Designing a minibinder against a HIT domain protein

The target is a HIT domain-containing protein from Chloroflexota, and the sequence used here may be just one domain of it. The site runs along its largely hydrophobic N-terminal helices and onto neighboring loops and strands.

Target sequence: MSDLKHRILYSKPISGLISFLFTHADKLVPVSRLRESPNWLAFSHPNPAYPVHILIVPKRKITNWMQLPVADPALYADFVALTQSMIKDFCLEAAGYRLIVNGGINQDFPHLHIHLVAGEAN

The binder has 83 residues arranged in three helices.

Starting sequence: GLAEFLRSLAEKVEENHRYFQDEHRYAEEKKAPPEDREYARRLVEAFRDAAEFLKNHGGLSDEEKLREARRHGARIMNLDIWN

Predicted structure:
């Protein structure tokens, strides 16, 4: 990712806008929704690197993995239920799946997003 | 309500539009790589068009307003931000 693109995506104006959209997801998240739970939204990656490539994001402002509120077990039960339902419903067990979180310098955008992927990389 | 939501959205979109105008001008002045200058230009255009919509949506139903807002949002989300 270029230095300009990184500077833009980590800027306060754009990160503020994106967090606002996801915290008001019931009105305006402009993505093809696959599944939704009380705390999480799952949608198809717009530029998939795998035959199955799903992004899972929290509906509240959580910048990265390290900022997940540890003292909120309902948030994590919700995440597990949502991902298990997708793995079951999309039949990902036989081909295999991975859940990936990119942290630190590997995270392109400062709103936590987790990848559910299956199949050979494109 | 919807009117308050759209006003808040317009403020954030206008802030981004001004920011990306500055970034595009900076990229041109620095003679940044062509792909970076094009990326900045696409952002300016997308945010300009969204800001114009958010200022001029009179006569649309609430459903039409949300549909158009989603269309502009989808354009922005396709700017390759998800690694």
């Amino acid at each position: 990712m270029s230095d300009l693109k990184h500077r833009i995506l980590y800027s306060k104006p754009i990160s503020g806008l994106i967090s606002f959209l996801f915290t008001h997801a019931d009105k305006l998240v402009p993505v093809s929704r696959l599944r939704e739970s009380p705390n999480w939204l799952a949608f198809s990656h717009p530029n998939p690197a795998y035959p199955v490539h799903i992004l899972i994001v929290p509906k509240r402002k959580i910048t990265n993995w390290m900022q997940l509120p540890v003292a909120d077990p309902a948030l994590y039960a919700d995440f597990v239920a949502l991902t298990q339902s997708m793995i079951k419903d999309f039949c990902l067990e036989a081909a295999g799946y991975r859940l990936i979180v990119n942290g630190g310098i590997n995270q392109d955008f400062p709103h936590l997003h987790i990848h559910l992927v299956a199949g050979e990389a494109n | 309500g919807l009117a308050e939501f759209l006003r808040s959205l317009a403020e954030k979109v206008e802030e981004n539009h001004r920011y990306f105008q500055d970034e595009h001008r900076y990229a041109e002045e620095k003679k940044a790589p062509p792909e970076d200058r094009e990326y900045a230009r696409r952002l300016v255009e997308a945010f300009r068009d969204a800001a114009e919509f958010l200022k001029n949506h009179g006569g649309l139903s609430d459903e039409e307003k949300l549909r158009e807002a989603r269309r502009h949002g989808a354009r922005i989300m396709n700017l390759d931000i998800w690694n």

All structures and binding outcomes here are computed, and none has been measured in an experiment. Each step edits the running best, initially the starting binder, and its edits carry forward only if the variant takes that place.

Step 1 makes L79G and N83Y, and predicted binding is reduced. Binder Asn83 hydrogen-bonds to the target's Asn106 and His113 before the change, while binder Leu79 has no steady partner. The variant cannot be placed reliably on the target, so its contacts offer no explanation, though glycine may loosen helix 3.

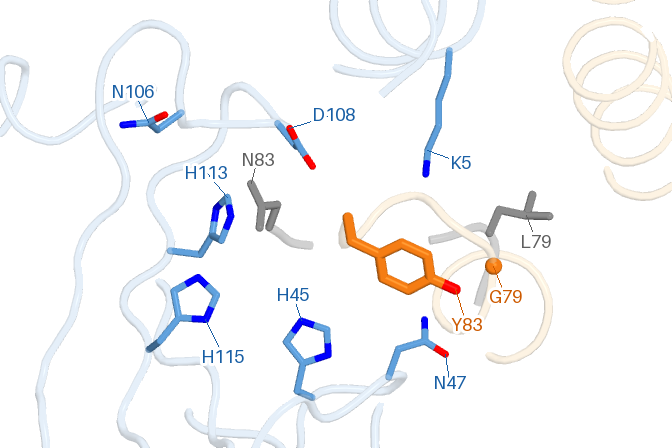
N83Y and L79G, laid onto the earlier pose near target Asn106, Asp108 and His113, with old side chains gray, new ones orange and target residues blue. Only one of the repeated predictions is pictured each time, with dashes for its possible hydrogen bonds; the text follows the consensus of the predictions, so the two can differ.

Step 2 combines L43Y, F47I and R70L, giving a poorer predicted binder. The original residues touch the target at Ile8, at Ile14 and Leu17, and at Lys27 and Leu28, respectively. The variant's placement is again uncertain, and no single edit can be blamed.

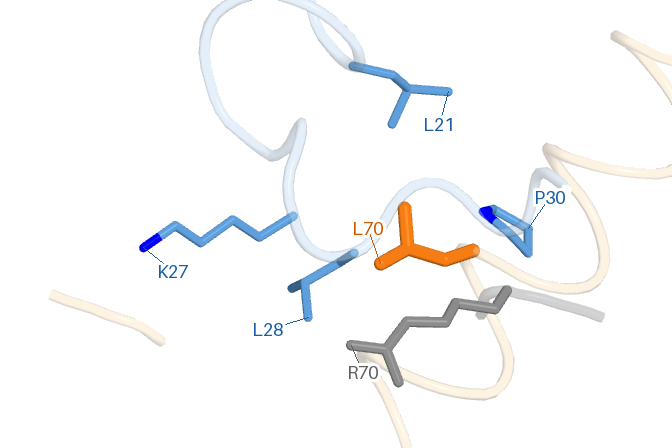
R70L beside target Lys27, Leu28 and Pro30.

Step 3, with F5I, G73L and D80L, is predicted to boost binding greatly. Binder Gly73 only grazes target Pro30, whereas leucine rests against target Leu21, Leu28 and Pro30. Binder position 80 trades a salt bridge with target Lys5 for packing on target Ile14, and binder Ile5 makes lighter contact than the phenylalanine it replaces. Burying more hydrophobic surface plausibly outweighs the losses, although the edits cannot be separated. All three enter the running best.

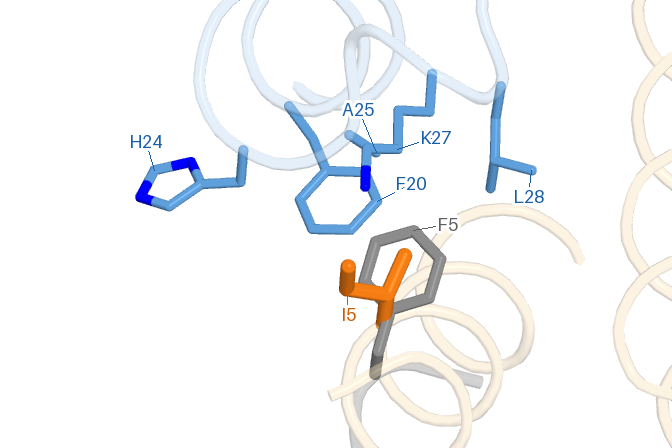
F5I among target Phe20, His24, Ala25 and Leu28.

Step 4 introduces A27L and L66V, and predicted binding is improved. Binder Leu27 just reaches target Leu4, where alanine has no steady contact, and binder Val66 keeps the packing on target Leu28. These small changes do not clearly explain the gain. Both edits carry forward.

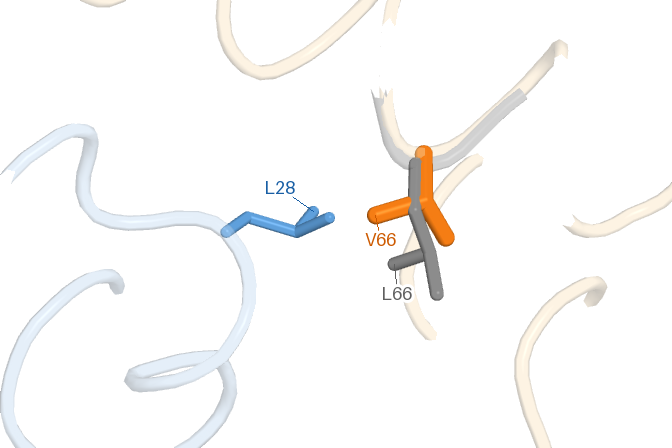
L66V next to target Leu28.

In step 5, Y39D, R70V and M77L yield a much poorer predicted binder. Binder Asp39 loses the tyrosine's packing on target Lys5 and Ile8. Binder Val70 still touches target Leu28 and Pro30, but cannot make arginine's hydrogen bonds to the target backbone at Lys27 and Val29. Binder Leu77 exchanges target Phe22 and Val29 for Leu21. Any of these losses could contribute.

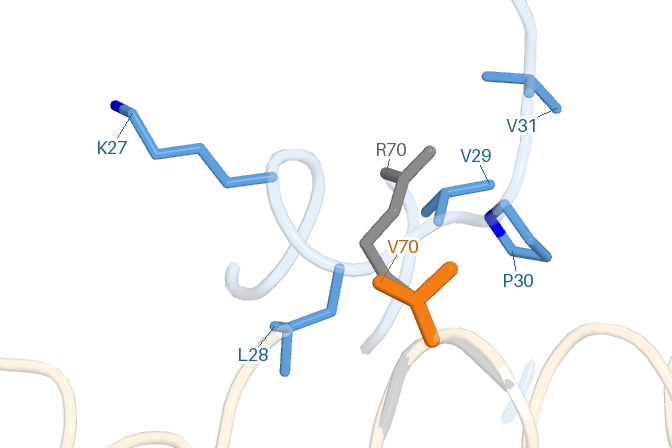
R70V along the target stretch from Lys27 to Val31.

Step 6 pairs E15D with L73R, and predicted binding is sharply reduced. The shorter binder Asp15 no longer reaches target Pro13. Binder Arg73 still lies against target Leu21 and Leu28 but moves from Pro30 to Val29, and a charge is probably costly on so hydrophobic a patch.

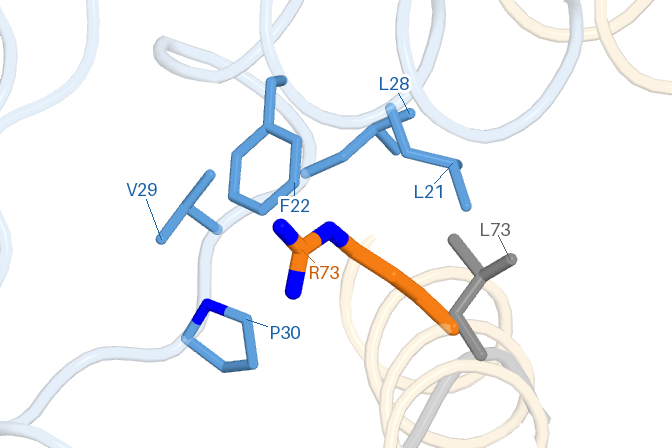
L73R with target Leu21, Leu28, Val29 and Pro30.

Step 7 tries A69V and L73M, leaving predicted binding essentially unchanged. Binder Val69 touches target Leu28 as alanine does, and binder Met73 retains target Leu21 and Pro30, though not Leu28. The patch seems to accept another sizeable nonpolar side chain. Neither edit is kept.

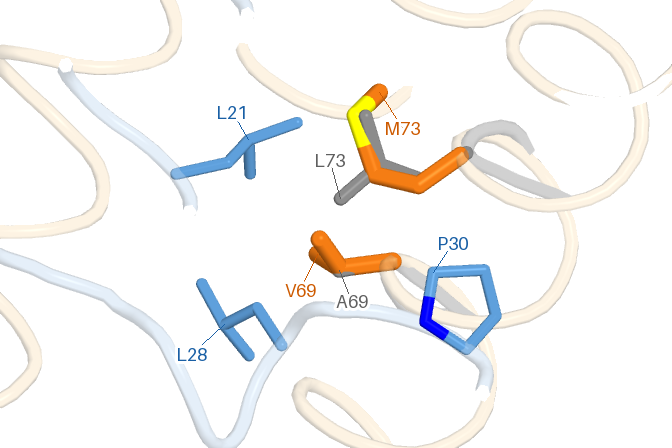
L73M and A69V near target Leu21, Leu28 and Pro30.

With A69V and I81L, the step 8 variant is predicted to bind about as well as the running best. Binder Val69 again meets target Leu28, while binder Leu81 keeps target Phe109 and loses Ile18. These conservative swaps appear tolerated, but are not carried forward.

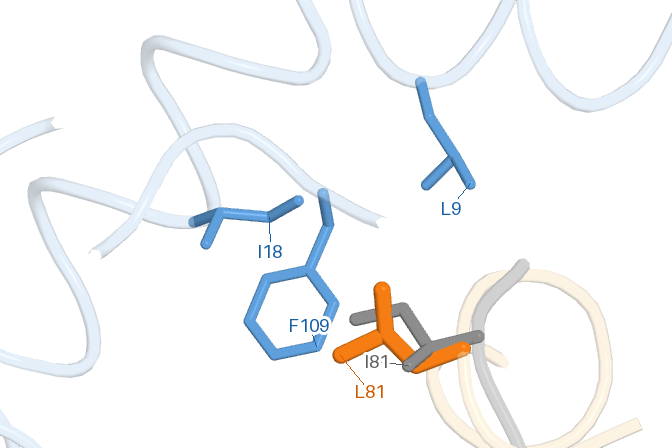
I81L beside target Leu9, Ile18 and Phe109.

Step 9 makes L43E and R70V, which together are predicted to diminish binding. Binder Glu43 gives up a light touch on target Ile8, a nonpolar partner ill suited to a carboxylate. Binder Val70 again preserves packing without the hydrogen bonds, suggesting that packing alone does not replace arginine.

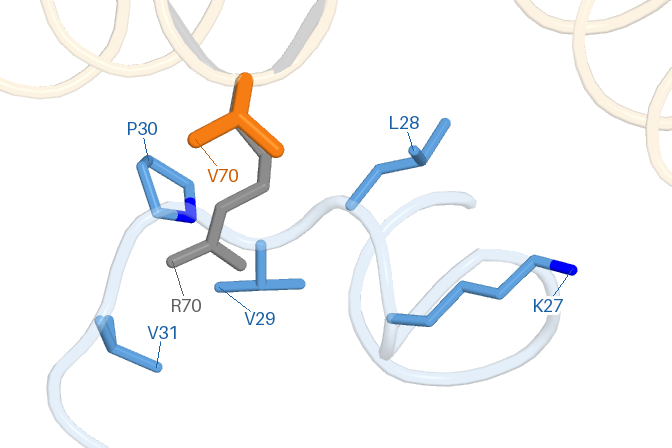
R70V with target Lys27, Leu28, Val29 and Pro30.

The step 10 variant, carrying N16Y and D36F, is predicted to bind far more weakly. Binder Asn16 hydrogen-bonds to the target backbone at Pro13 and Ile14, and tyrosine bonds at Pro13 and Leu17 instead. Binder Phe36 adds target Met1 to the existing Leu4 contact. However, binder Lys12 and Glu15 both lose packing, so the bulky tyrosine may be nudging helix 1 out of place.

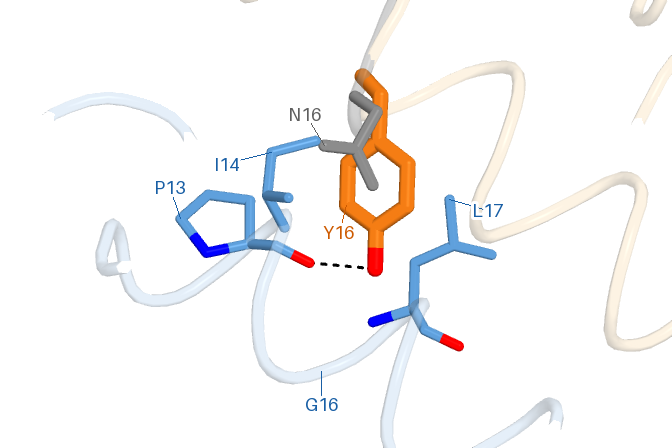
N16Y near target Pro13, Ile14, Gly16 and Leu17.

Step 11 brings together L27I, V66R and R70L, and the result is a poorer predicted binder. Binder Ile27 sits more firmly on target Leu4, but binder Arg66 only brushes target Leu28. Binder Leu70 packs without hydrogen-bonding to the target backbone, a plausible part of the cost.

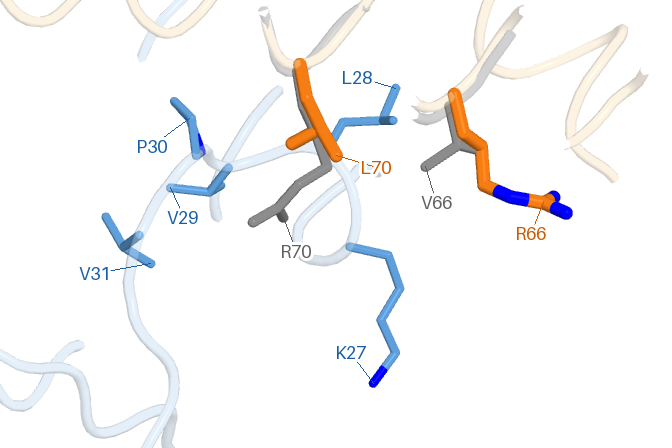
R70L and V66R alongside target Lys27 through Val31.

In step 12, Y19W and R70N are predicted to diminish binding. Binder Trp19 adds contact with target Ile8. Binder Asn70 bonds to the backbone of target Leu28, but loses arginine's packing and its bonds to target Lys27 and Val29. Polarity without reach may be insufficient here, though the tryptophan could also be responsible.

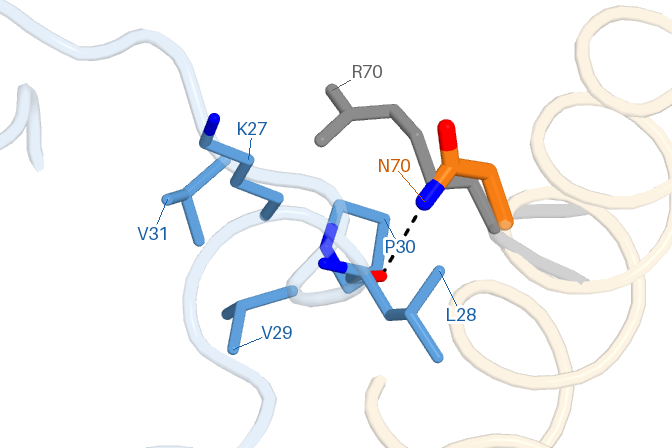
R70N facing target Lys27, Leu28, Val29 and Pro30.

Step 13 tests F20V with L80F, and predicted binding is reduced. Binder Val20 loses the ring's contacts with target Ile8 and Ile14, while binder Tyr19 picks up the latter. Binder Phe80 gains target Leu9, but its neighbor Ile81 loses target Phe109. The larger ring may disturb the end of helix 3, although this pair does not isolate the cause.

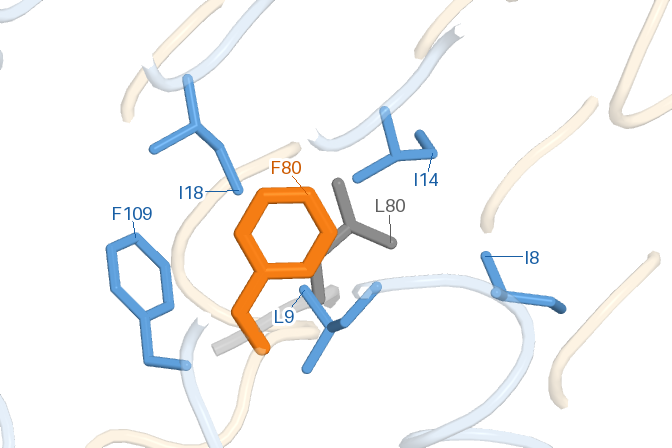
L80F among target Leu9, Ile14, Ile18 and Phe109.

After D36N and A74S in step 14, predicted binding is about the same. Binder Asn36 still rests on target Leu4, and binder Ser74 on target Pro30. Both are close in size to the residues they replace, and the charge at position 36 seems dispensable. The running best stands.

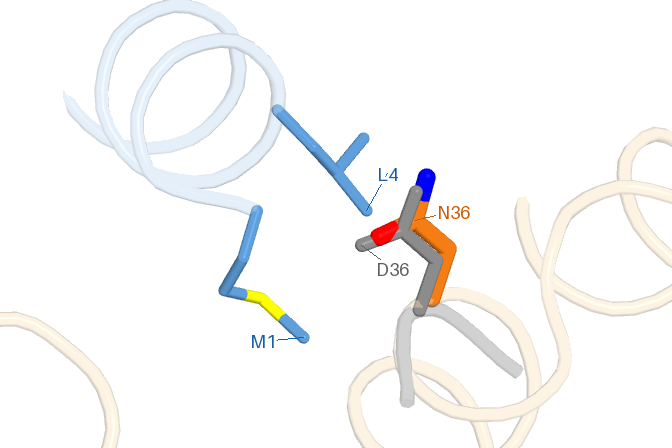
D36N next to target Met1 and Leu4.

Step 15 combines A74L, L80W and W82I, and predicted binding is greatly reduced. Binder Trp82 nestles among target Phe43, His45, Pro46, Leu55 and Phe109, whereas isoleucine merely skims target Asp108. Binder Trp80 spreads over more of the target, and binder Leu74 keeps target Pro30. Vacating the tryptophan's pocket is a likely, though not isolated, cause.

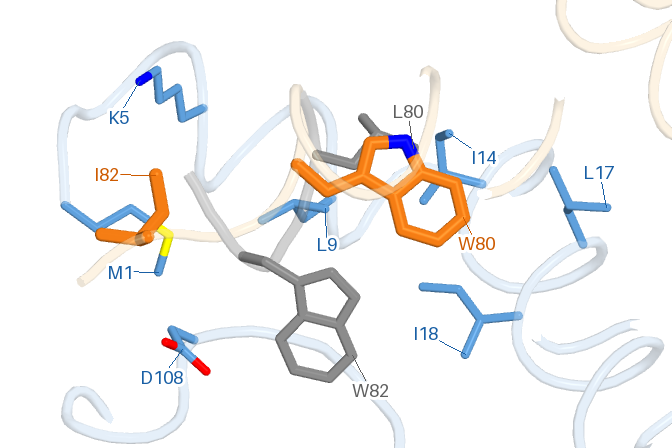
W82I and L80W, with the old binder laid onto the new pose, near target Leu9, Ile14, Ile18 and Asp108.

Y39Q, L73R and A74V make the step 16 variant a far poorer predicted binder. Binder Gln39 and Val74 both lose steady contact with the target. Binder Arg73 bonds to the backbone of target Leu28, but binder Arg70 loses its hold on target Lys27 and Leu28. Removing the ring at 39 and adding charge at 73 both echo earlier setbacks.

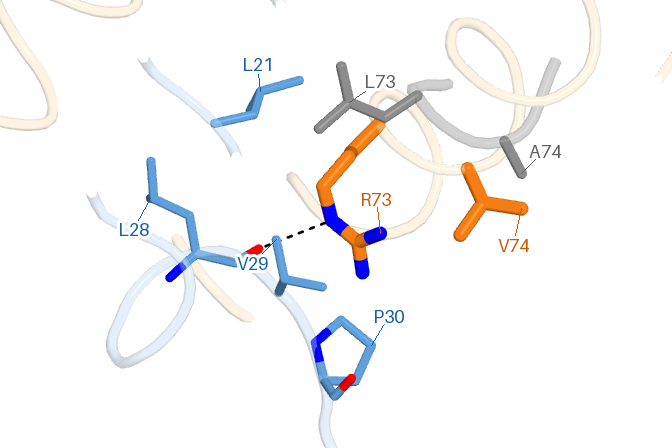
L73R and A74V by target Leu21, Leu28, Val29 and Pro30.

Step 17 introduces L80P and N83H, and the variant is predicted to bind much more weakly. Binder Pro80 touches target Lys5 in place of Ile14, and binder His83 engages target Asp108. Binder Trp82 loses its backbone hydrogen bond to target Asn47. Proline lacks the amide hydrogen used in helical bonding, so it may distort this end of the binder.

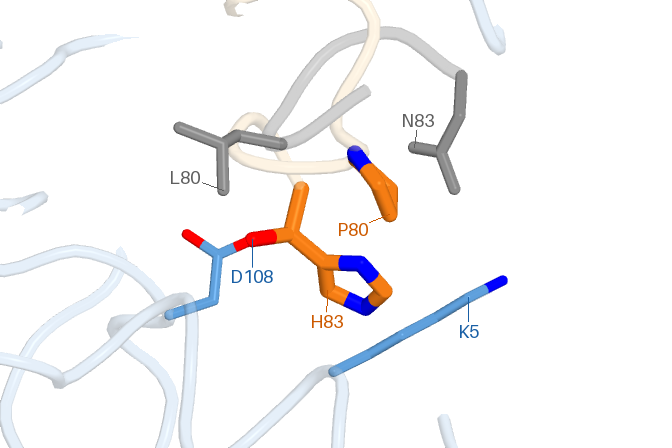
N83H and L80P, with the old binder laid onto the new pose, near target Lys5 and Asp108.

Step 18 pairs F20V with Y39F, giving a better predicted binder. Binder Phe39 keeps target Lys5 and shifts from Ile8 to Leu4. Binder Val20 again has no steady contact, but binder Tyr19 gains packing on target Ile14 and a hydrogen bond to target Ser11, and the backbone of binder Leu79 bonds to target Lys5. Since F20V also appears in step 13, its partner edit seems to decide the outcome. Both edits are kept.

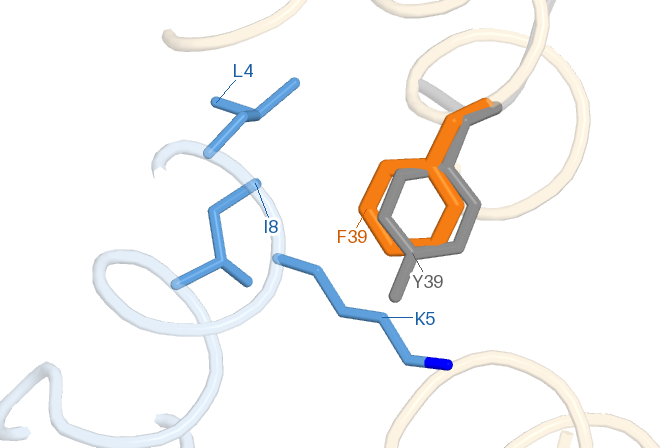
Y39F beside target Leu4, Lys5 and Ile8.

The best design overall is this variant, which carries F5I, F20V, A27L, Y39F, L66V, G73L and D80L. It is predicted to bind far more tightly than the start, and its interface is modeled with confidence.

Final sequence: GLAEILRSLAEKVEENHRYVQDEHRYLEEKKAPPEDREFARRLVEAFRDAAEFLKNHGGLSDEEKVREARRHLARIMNLLIWN

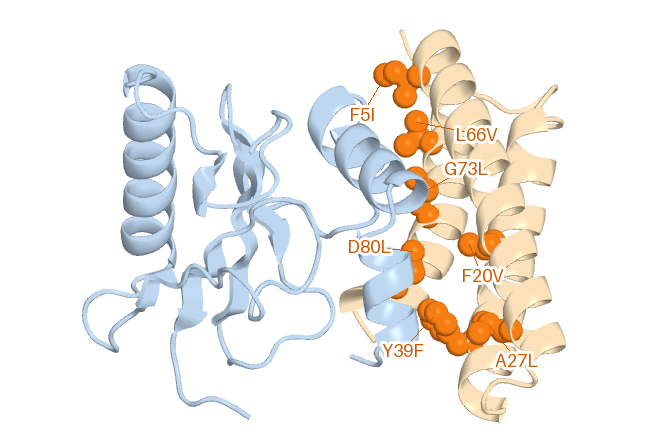
The whole final complex, with the target pale blue, the binder pale orange and side chains that differ from the start as orange spheres.

For this target, the predictions favor broad hydrophobic coverage secured by hydrogen bonds to the target backbone. Because edits always come in groups, each preference is an inference. On binder helix 3, position 73 suits leucine or methionine against target Leu21 and Pro30, position 80 suits leucine against target Ile14, and position 82 suits tryptophan in the pocket around target Phe43 and Phe109. Binder Arg70 supplies both packing and hydrogen bonds, and every variant replacing it is a poorer predicted binder. On the other helices, the predictions favor a compact asparagine at 16, bonded to target Pro13 and Ile14, and an aromatic ring at 39 against target Lys5.

Binder positions 36, 69, 74 and 81 appear to tolerate some conservative swaps, and position 20 can do without its ring. The predictions disfavor variants with arginine at 73, aspartate or glutamine at 39, tyrosine at 16, proline or an aromatic ring at 80, or isoleucine at 82. A larger side chain can touch more of the target and still belong to a poorer predicted binder, so judge each edit also by the contacts its neighbors keep.